# Mutating a minibinder against an anti-sigma factor antagonist

The target is an anti-sigma factor antagonist from Thermomonosporaceae.

Target sequence: MAECAVTGRAVAGRAVIVLAGELGVDTVQHAEQRMRALRREHGEHVVLDLSGLRFLDSAGLSLLLRFYLAAEGRGGSAVLAGPLSGEVLYVLQVTHVDRRLPVHPTLDDALAAPPPPGGGTGVPPSG

Starting binder: MEEERERRRRIRELMEDFLSEMIERAFELMEEEEGDPERVEKAIRLVIELAEDFLEYIEEEERQ

Backbone model:
């Protein structure tokens, strides 16, 4: 049975949300509800810790992208943190999602970087 | 109010960019001649499924 554990805590003004297990078609609805609640509880600048994920499919990718867009729309931010399993890394790389979402090698790396500026400045202007 | 409208417009542009890039990535993968053909086909299917999900998301936003 597919499961995704979703937990969170506040660290230095950031919401650290941990996703562990499988993020896909059977788990995304529950995961999304938990992620939104944890963002409201712990802060609008989010680090998604994916180091416990072992499975990611198109439904999970879509959730990550929609969550990133929602954070930008709310004036917050979202970044991803590894270390990523080989399977999860491959999925992000082959779809080029890793070129759109900021991915840090570890949670510590993500926390050491300053959060992106809120919403309108969280994505650098093109050109 | 103008700032919020401009932010929504920018987010809409990002959504369209994501979809366009997914489509372009699928075509790039279809031109791939190296590597394991089964892995390449699985990758193409993954990108197409992602694009279908995102198109539905965009269409839902447009109904508003």

All structures and binding effects here are computed, and only experiments could confirm them.

## Helix 1 and the central hydrophobic patch

Phe18Tyr/Arg25Tyr/Leu46Val is a far poorer predicted binder than the starting design, which remains the current lead. Originally, binder Phe18 lies against target Leu65, Tyr68, Leu69 and Arg100, binder Arg25 hydrogen-bonds to the target's Val94 backbone, and binder Leu46 fits among target Asp57, Ser58, Leu61, Val91 and Thr95. The mutant docks differently: Tyr18 moves toward target Leu61 and Thr95, Tyr25 meets target Arg66, and Val46 is almost out of contact. No single mutation can be blamed.

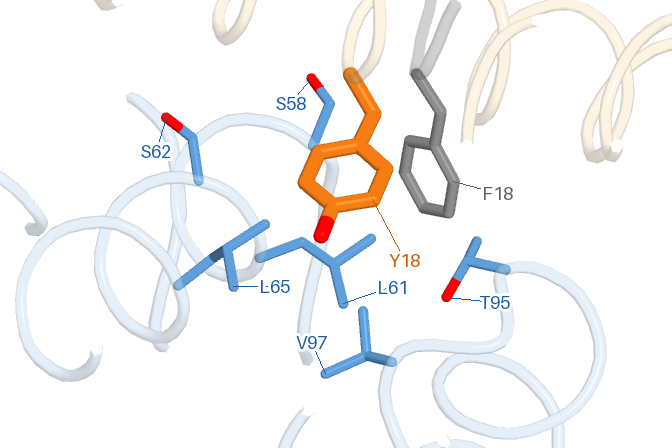
Phe18Tyr, with the old binder overlaid on the new pose, the old side chain gray, the new one orange, and target residues including Leu61, Leu65 and Thr95 blue. The close-ups each come from a single predicted structure, whose polar contacts are dashed; the text goes by what most predictions agree on, which may be fewer bonds.

Arg7Gln leaves predicted binding essentially unchanged. Near the start of binder helix 1, glutamine keeps arginine's contact with target Gly73 and adds a hydrogen bond to the target's Glu72 backbone. An exposed hydrogen bond may be worth little when water competes for it. The lead keeps Arg7.

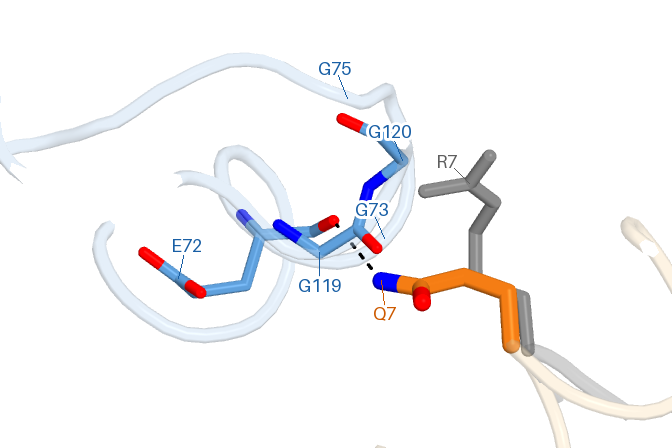
Arg7Gln beside target Glu72, Gly73 and Gly75.

Phe18Leu gives a large predicted loss. Leucine gives up the ring's contacts with target Leu65, Tyr68, Leu69 and Arg100 and meets target Leu61 and Thr95 instead, while binder Phe54 loses target Leu65. Hydrophobicity alone seems insufficient here, and the ring's broad face probably helps seat the binder.

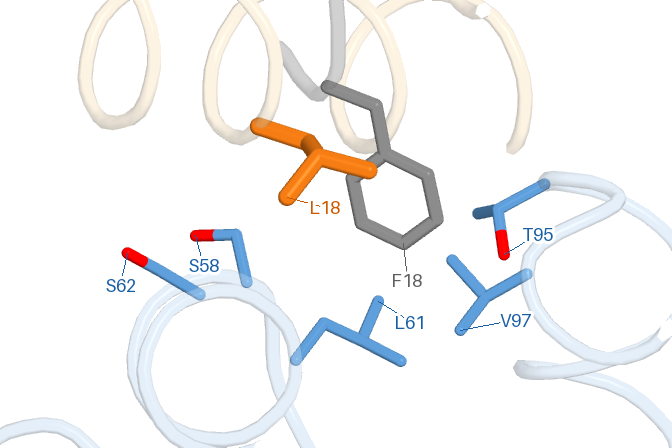
Phe18Leu near target Leu61 and Thr95, with the old binder overlaid on the new pose.

Phe18Trp/Arg25Tyr/Val47Ile is expected to be a much weaker binder. It enlarges the ring at 18, removes the arginine that bonds to target Val94, and adds bulk where binder Val47 meets target Thr95. Crowding is plausible, but the complex cannot be modelled reliably, so the new contacts are unknown.

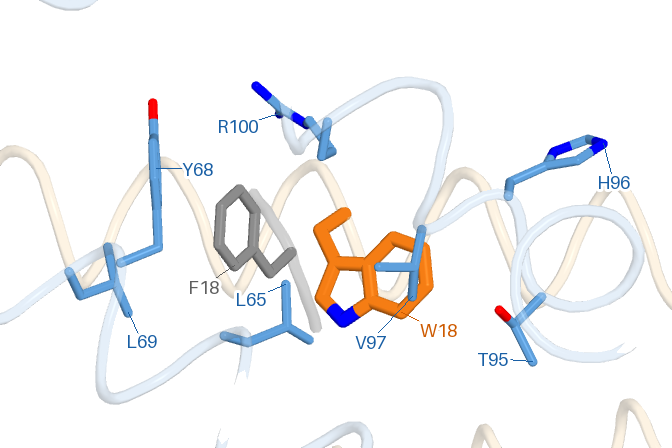
Phe18Trp placed in the earlier pose, among target Leu65, Tyr68, Leu69 and Arg100.

For Leu50Val, the predicted effect is strongly negative. From binder helix 2, leucine reaches target Leu61, Ser62 and Leu65, whereas valine reaches only Ser58 and Leu61. Binder Phe18 also loses target Tyr68. Valine is shorter and less comfortable in a helix, and either property could loosen this packing.

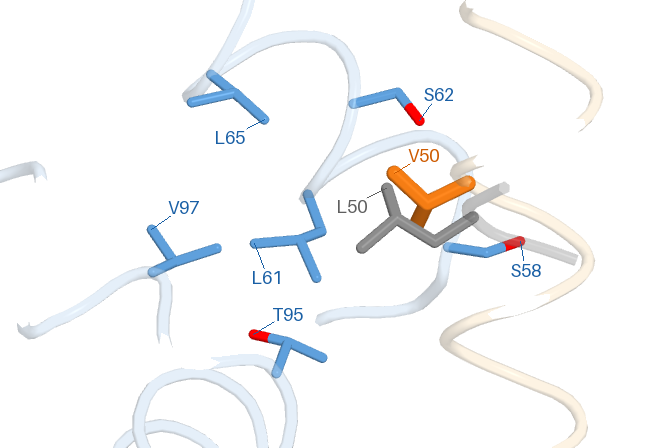
Leu50Val with target Ser58, Leu61, Ser62 and Leu65.

## Around target Val94 and Arg100

Leu29Tyr produces a large predicted loss. Binder Leu29 only grazes target Val94, yet the mutant has no dependable binding orientation. So light a contact does not explain the result.

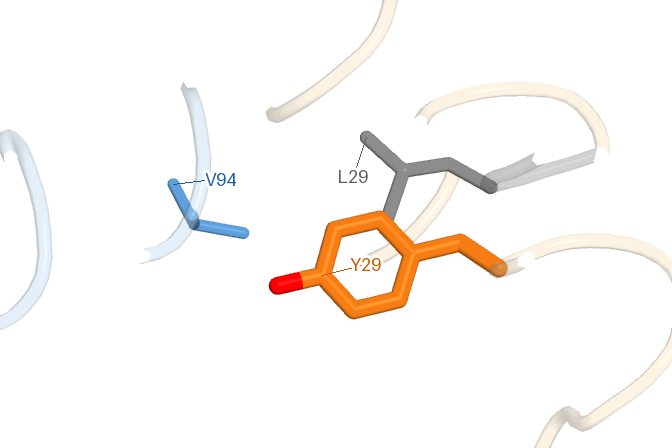
Leu29Tyr placed in the earlier pose, next to target Val94.

Glu21Asp is a better predicted binder and becomes the current lead. Both acids form a salt bridge from helix 1 to target Arg100, and the mutant gains a hydrogen bond between binder Arg25 and target His96. Being a methylene shorter, aspartate may sacrifice less flexibility to make the bridge, or let the helix settle more favorably.

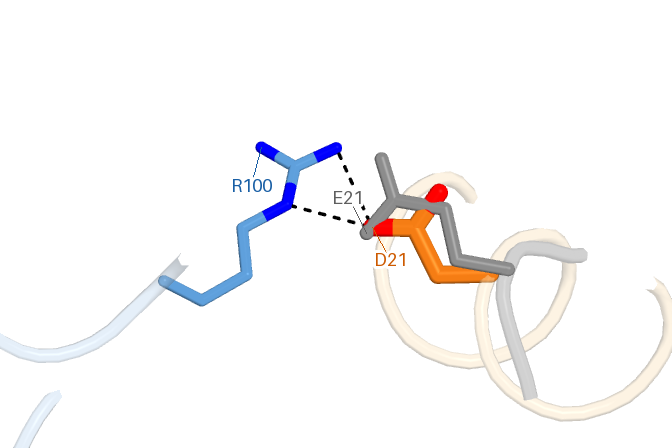
Glu21Asp opposite target Arg100.

Met22Phe, made on this new lead, is expected to be a weaker binder. The methionine just brushes target Leu65, while the ring presses against target Leu65 and Val97. Other packing is gained too, but binder Leu46 loses target Asp57. The rigid ring may shift its neighbors at a cost that outweighs the added contact.

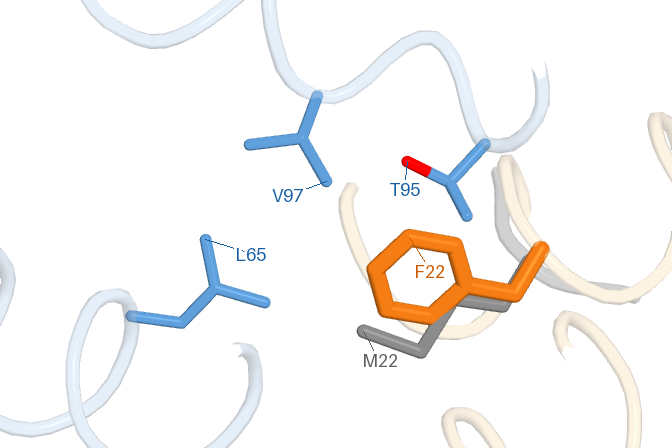
Met22Phe with target Leu65, Thr95 and Val97.

## The polar rim and the packing beside it

Asp17Glu/Arg39Glu/Leu46Met has a negative predicted effect. Binder Glu17 forms a salt bridge with target Arg100, which aspartate hardly reached. On helix 2, however, Glu39 largely loses arginine's contact with target Tyr90, and Met46 loses target Asp57 while keeping Ser58, Val91 and Thr95. These losses may outweigh the new bridge.

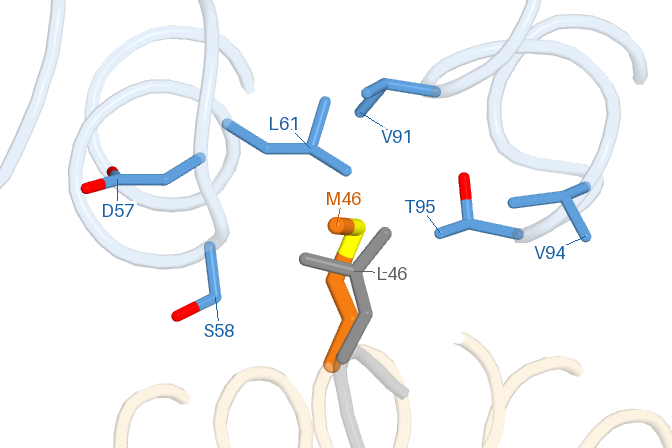
Leu46Met among target Asp57, Ser58, Val91 and Thr95.

Asp17Glu/Glu28Leu/Leu50Trp is a much poorer predicted binder, with no trustworthy placement on the target. In the lead, binder Asp17 and Glu28 only skim target Arg100 and His96, respectively, whereas binder Leu50 sits against target Leu61, Ser62 and Leu65. An oversized tryptophan is the natural suspect, though it is not tested alone.

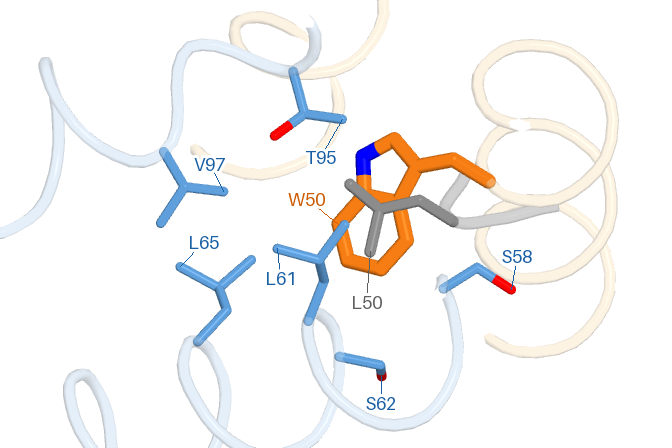
Leu50Trp with target Leu61, Ser62 and Leu65.

Ile11Val/Asp17Glu/Glu49Asp brings a predicted gain, and all three mutations join Glu21Asp in the current lead. Binder Val11 touches target Leu69 and Glu72, where isoleucine touched Glu72 and Gly73. Binder Glu17 again bridges to target Arg100, while the shorter Asp49 gives up a hydrogen bond to target Ser58. Flanking the arginine with acids is an appealing explanation, but Glu17 also appeared in losing mutants and its own contribution is not isolated.

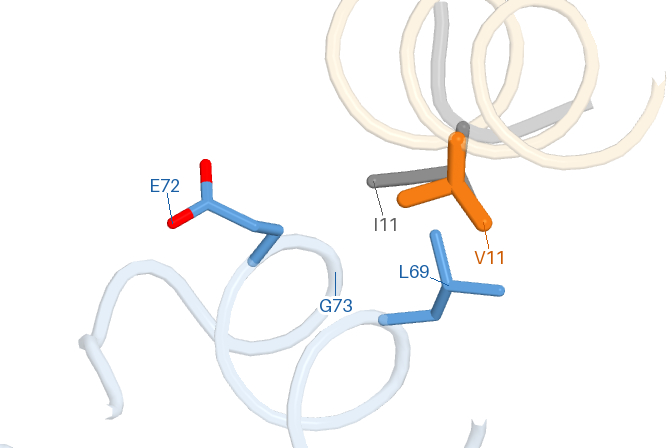
Ile11Val beside target Leu69, Glu72 and Gly73.

Met22Phe, repeated on the updated lead, is again a predicted loss. The ring once more turns a marginal contact into packing against target Leu65 and Val97, and this time binder Asp53 loses its hydrogen bond to target Ser58. In both backgrounds, the extra bulk appears to disturb how helix 2 sits.

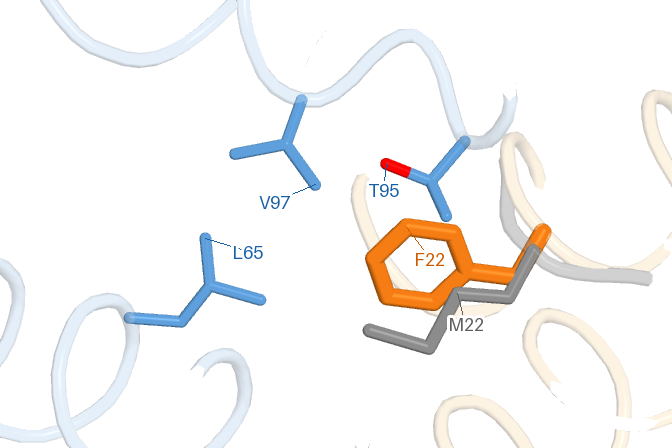
Met22Phe near target Leu65, Thr95 and Val97.

## Helix 2 and the turn between the helices

Tyr57Leu is a poorer predicted binder. Either side chain contacts target Arg66, but the mutant lacks the hydrogen bond from binder Asp53 to target Ser58. An aromatic face can interact favorably with arginine's positive charge, which may be what leucine is missing.

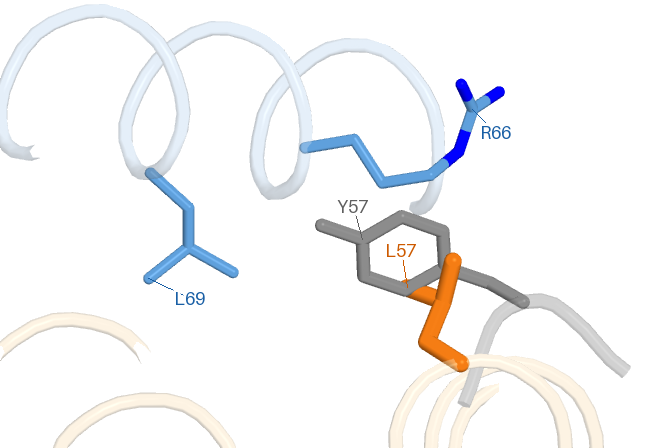
Tyr57Leu with target Arg66 and Leu69.

Asp49Lys is neutral for predicted binding, so Asp49 stays. The longer lysine rests against target Ser58, which aspartate scarcely touches. Tolerance of a charge reversal suggests that this binder position contributes little.

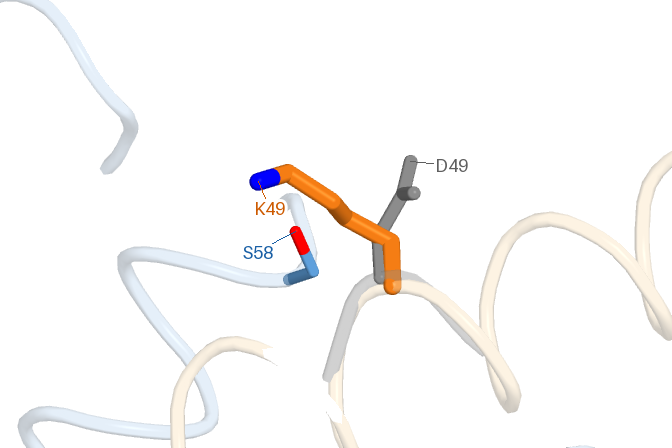
Asp49Lys next to target Ser58.

With Leu46Arg, the design is expected to be a far weaker binder. Arginine forms a salt bridge with target Glu87 but abandons leucine's seat among target Asp57, Ser58, Val91 and Thr95. Binder Arg39 also loses target Tyr90. The ion pair apparently cannot repay the lost packing.

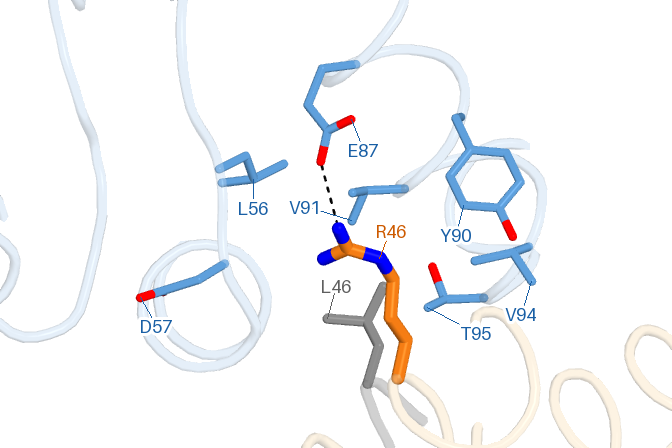
Leu46Arg with target Asp57, Glu87, Tyr90, Val91 and Thr95.

Leu29Ser has a strongly negative predicted effect. Leucine's slight contact with target Val94 is little to lose, yet no reliable complex emerges. Since both small serine and large tyrosine fare badly, binder Leu29 may support the binder's own fold near the turn, something the interface contacts cannot confirm.

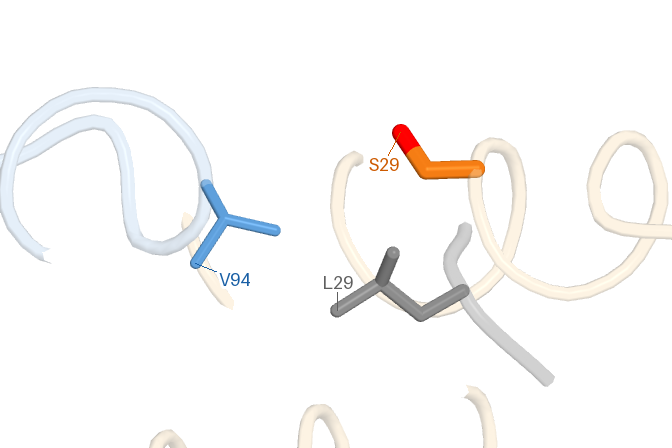
Leu29Ser placed in the earlier pose, beside target Val94.

Glu13Gln/Arg39Glu/Leu46Met gives a large predicted loss. Binder position 13 makes no lasting target contact with either side chain, Glu39 still touches target Tyr90, and Met46 again loses target Asp57. Binder Asp53 switches its hydrogen bond from target Ser58 to Ser62. Both mutants containing Arg39Glu/Leu46Met lose ground, but these modest shifts do not explain the size of this drop.

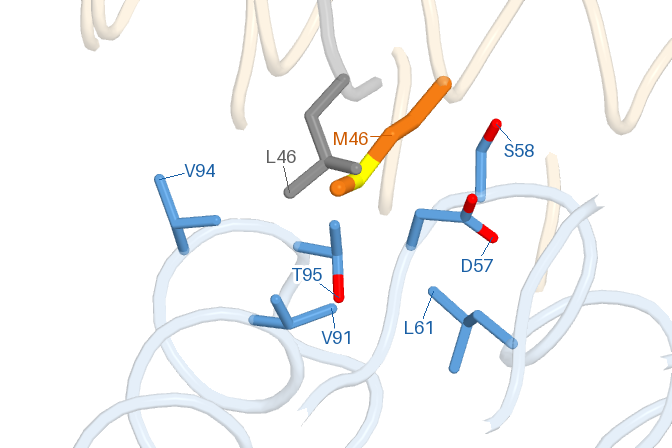
Leu46Met near target Asp57, Ser58, Val91 and Thr95.

Glu13Gln/Met22Phe/Leu46Met is a poorer predicted binder. Gln13 stays clear of the target, Phe22 meets target Leu65 and Val97, and Met46 lacks leucine's contact with target Asp57. Binder Leu50 gains packing, but binder Arg25 loses target Thr95 and binder Asp53 loses its bond to target Ser58. The outcome resembles Met22Phe alone, so methionine at 46 need not be very damaging in itself.

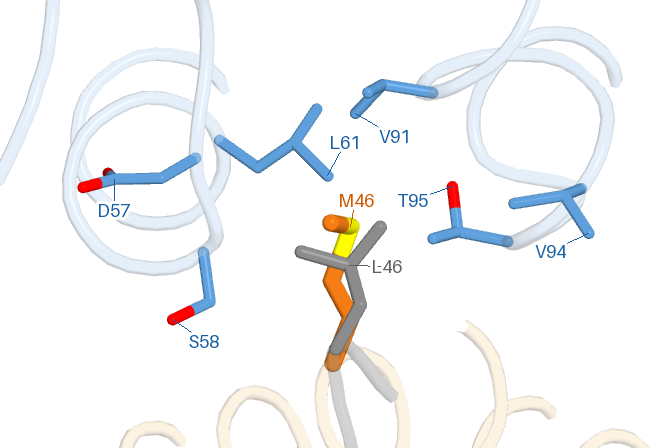
Leu46Met with target Asp57, Ser58, Leu61, Val91 and Thr95.

## The interface as a whole

The best design carries Ile11Val/Asp17Glu/Glu21Asp/Glu49Asp. It is a far better predicted binder than the start, and its interface is modelled with confidence.

Final binder: MEEERERRRRVRELMEEFLSDMIERAFELMEEEEGDPERVEKAIRLVIDLAEDFLEYIEEEERQ

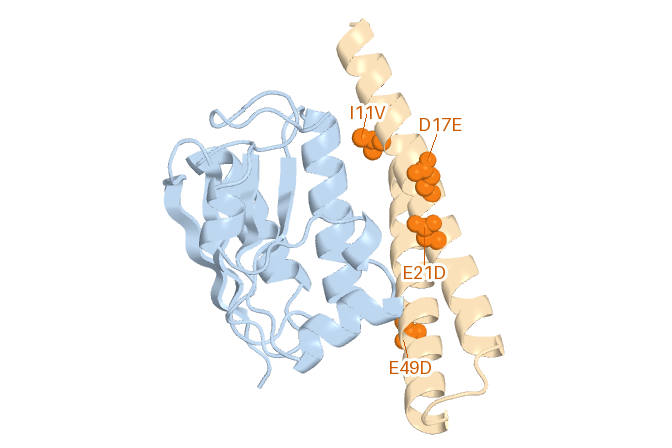
The final complex, with the target pale blue, the binder pale orange and side chains that differ from the start as orange spheres.

The predictions favor a closely fitted hydrophobic center: phenylalanine at binder position 18 against target Leu65, Tyr68 and Leu69, leucine at 46 against target Val91 and Thr95, and leucine at 50 against target Leu61 and Ser62. They also favor keeping the binder's flexible Met22, its Leu29, and its aromatic Tyr57 beside target Arg66.

At the rim, they favor acids facing target Arg100. Binder Asp21 has the clearest support, while Glu17 is supported only together with Val11 and Asp49. The final model also has hydrogen bonds from binder Arg25 to the target's Val94 backbone and from binder Asp53 to target Ser58, though neither binder residue is mutated alone. Binder positions 7 and 49 tolerate the polar replacements tried.

The changes to avoid are smaller side chains at 18 or 50, phenylalanine at 22, arginine at 46, and replacing Leu29 just because it makes little contact. Here, an added contact or salt bridge is no guarantee of a predicted gain, especially when existing packing is lost.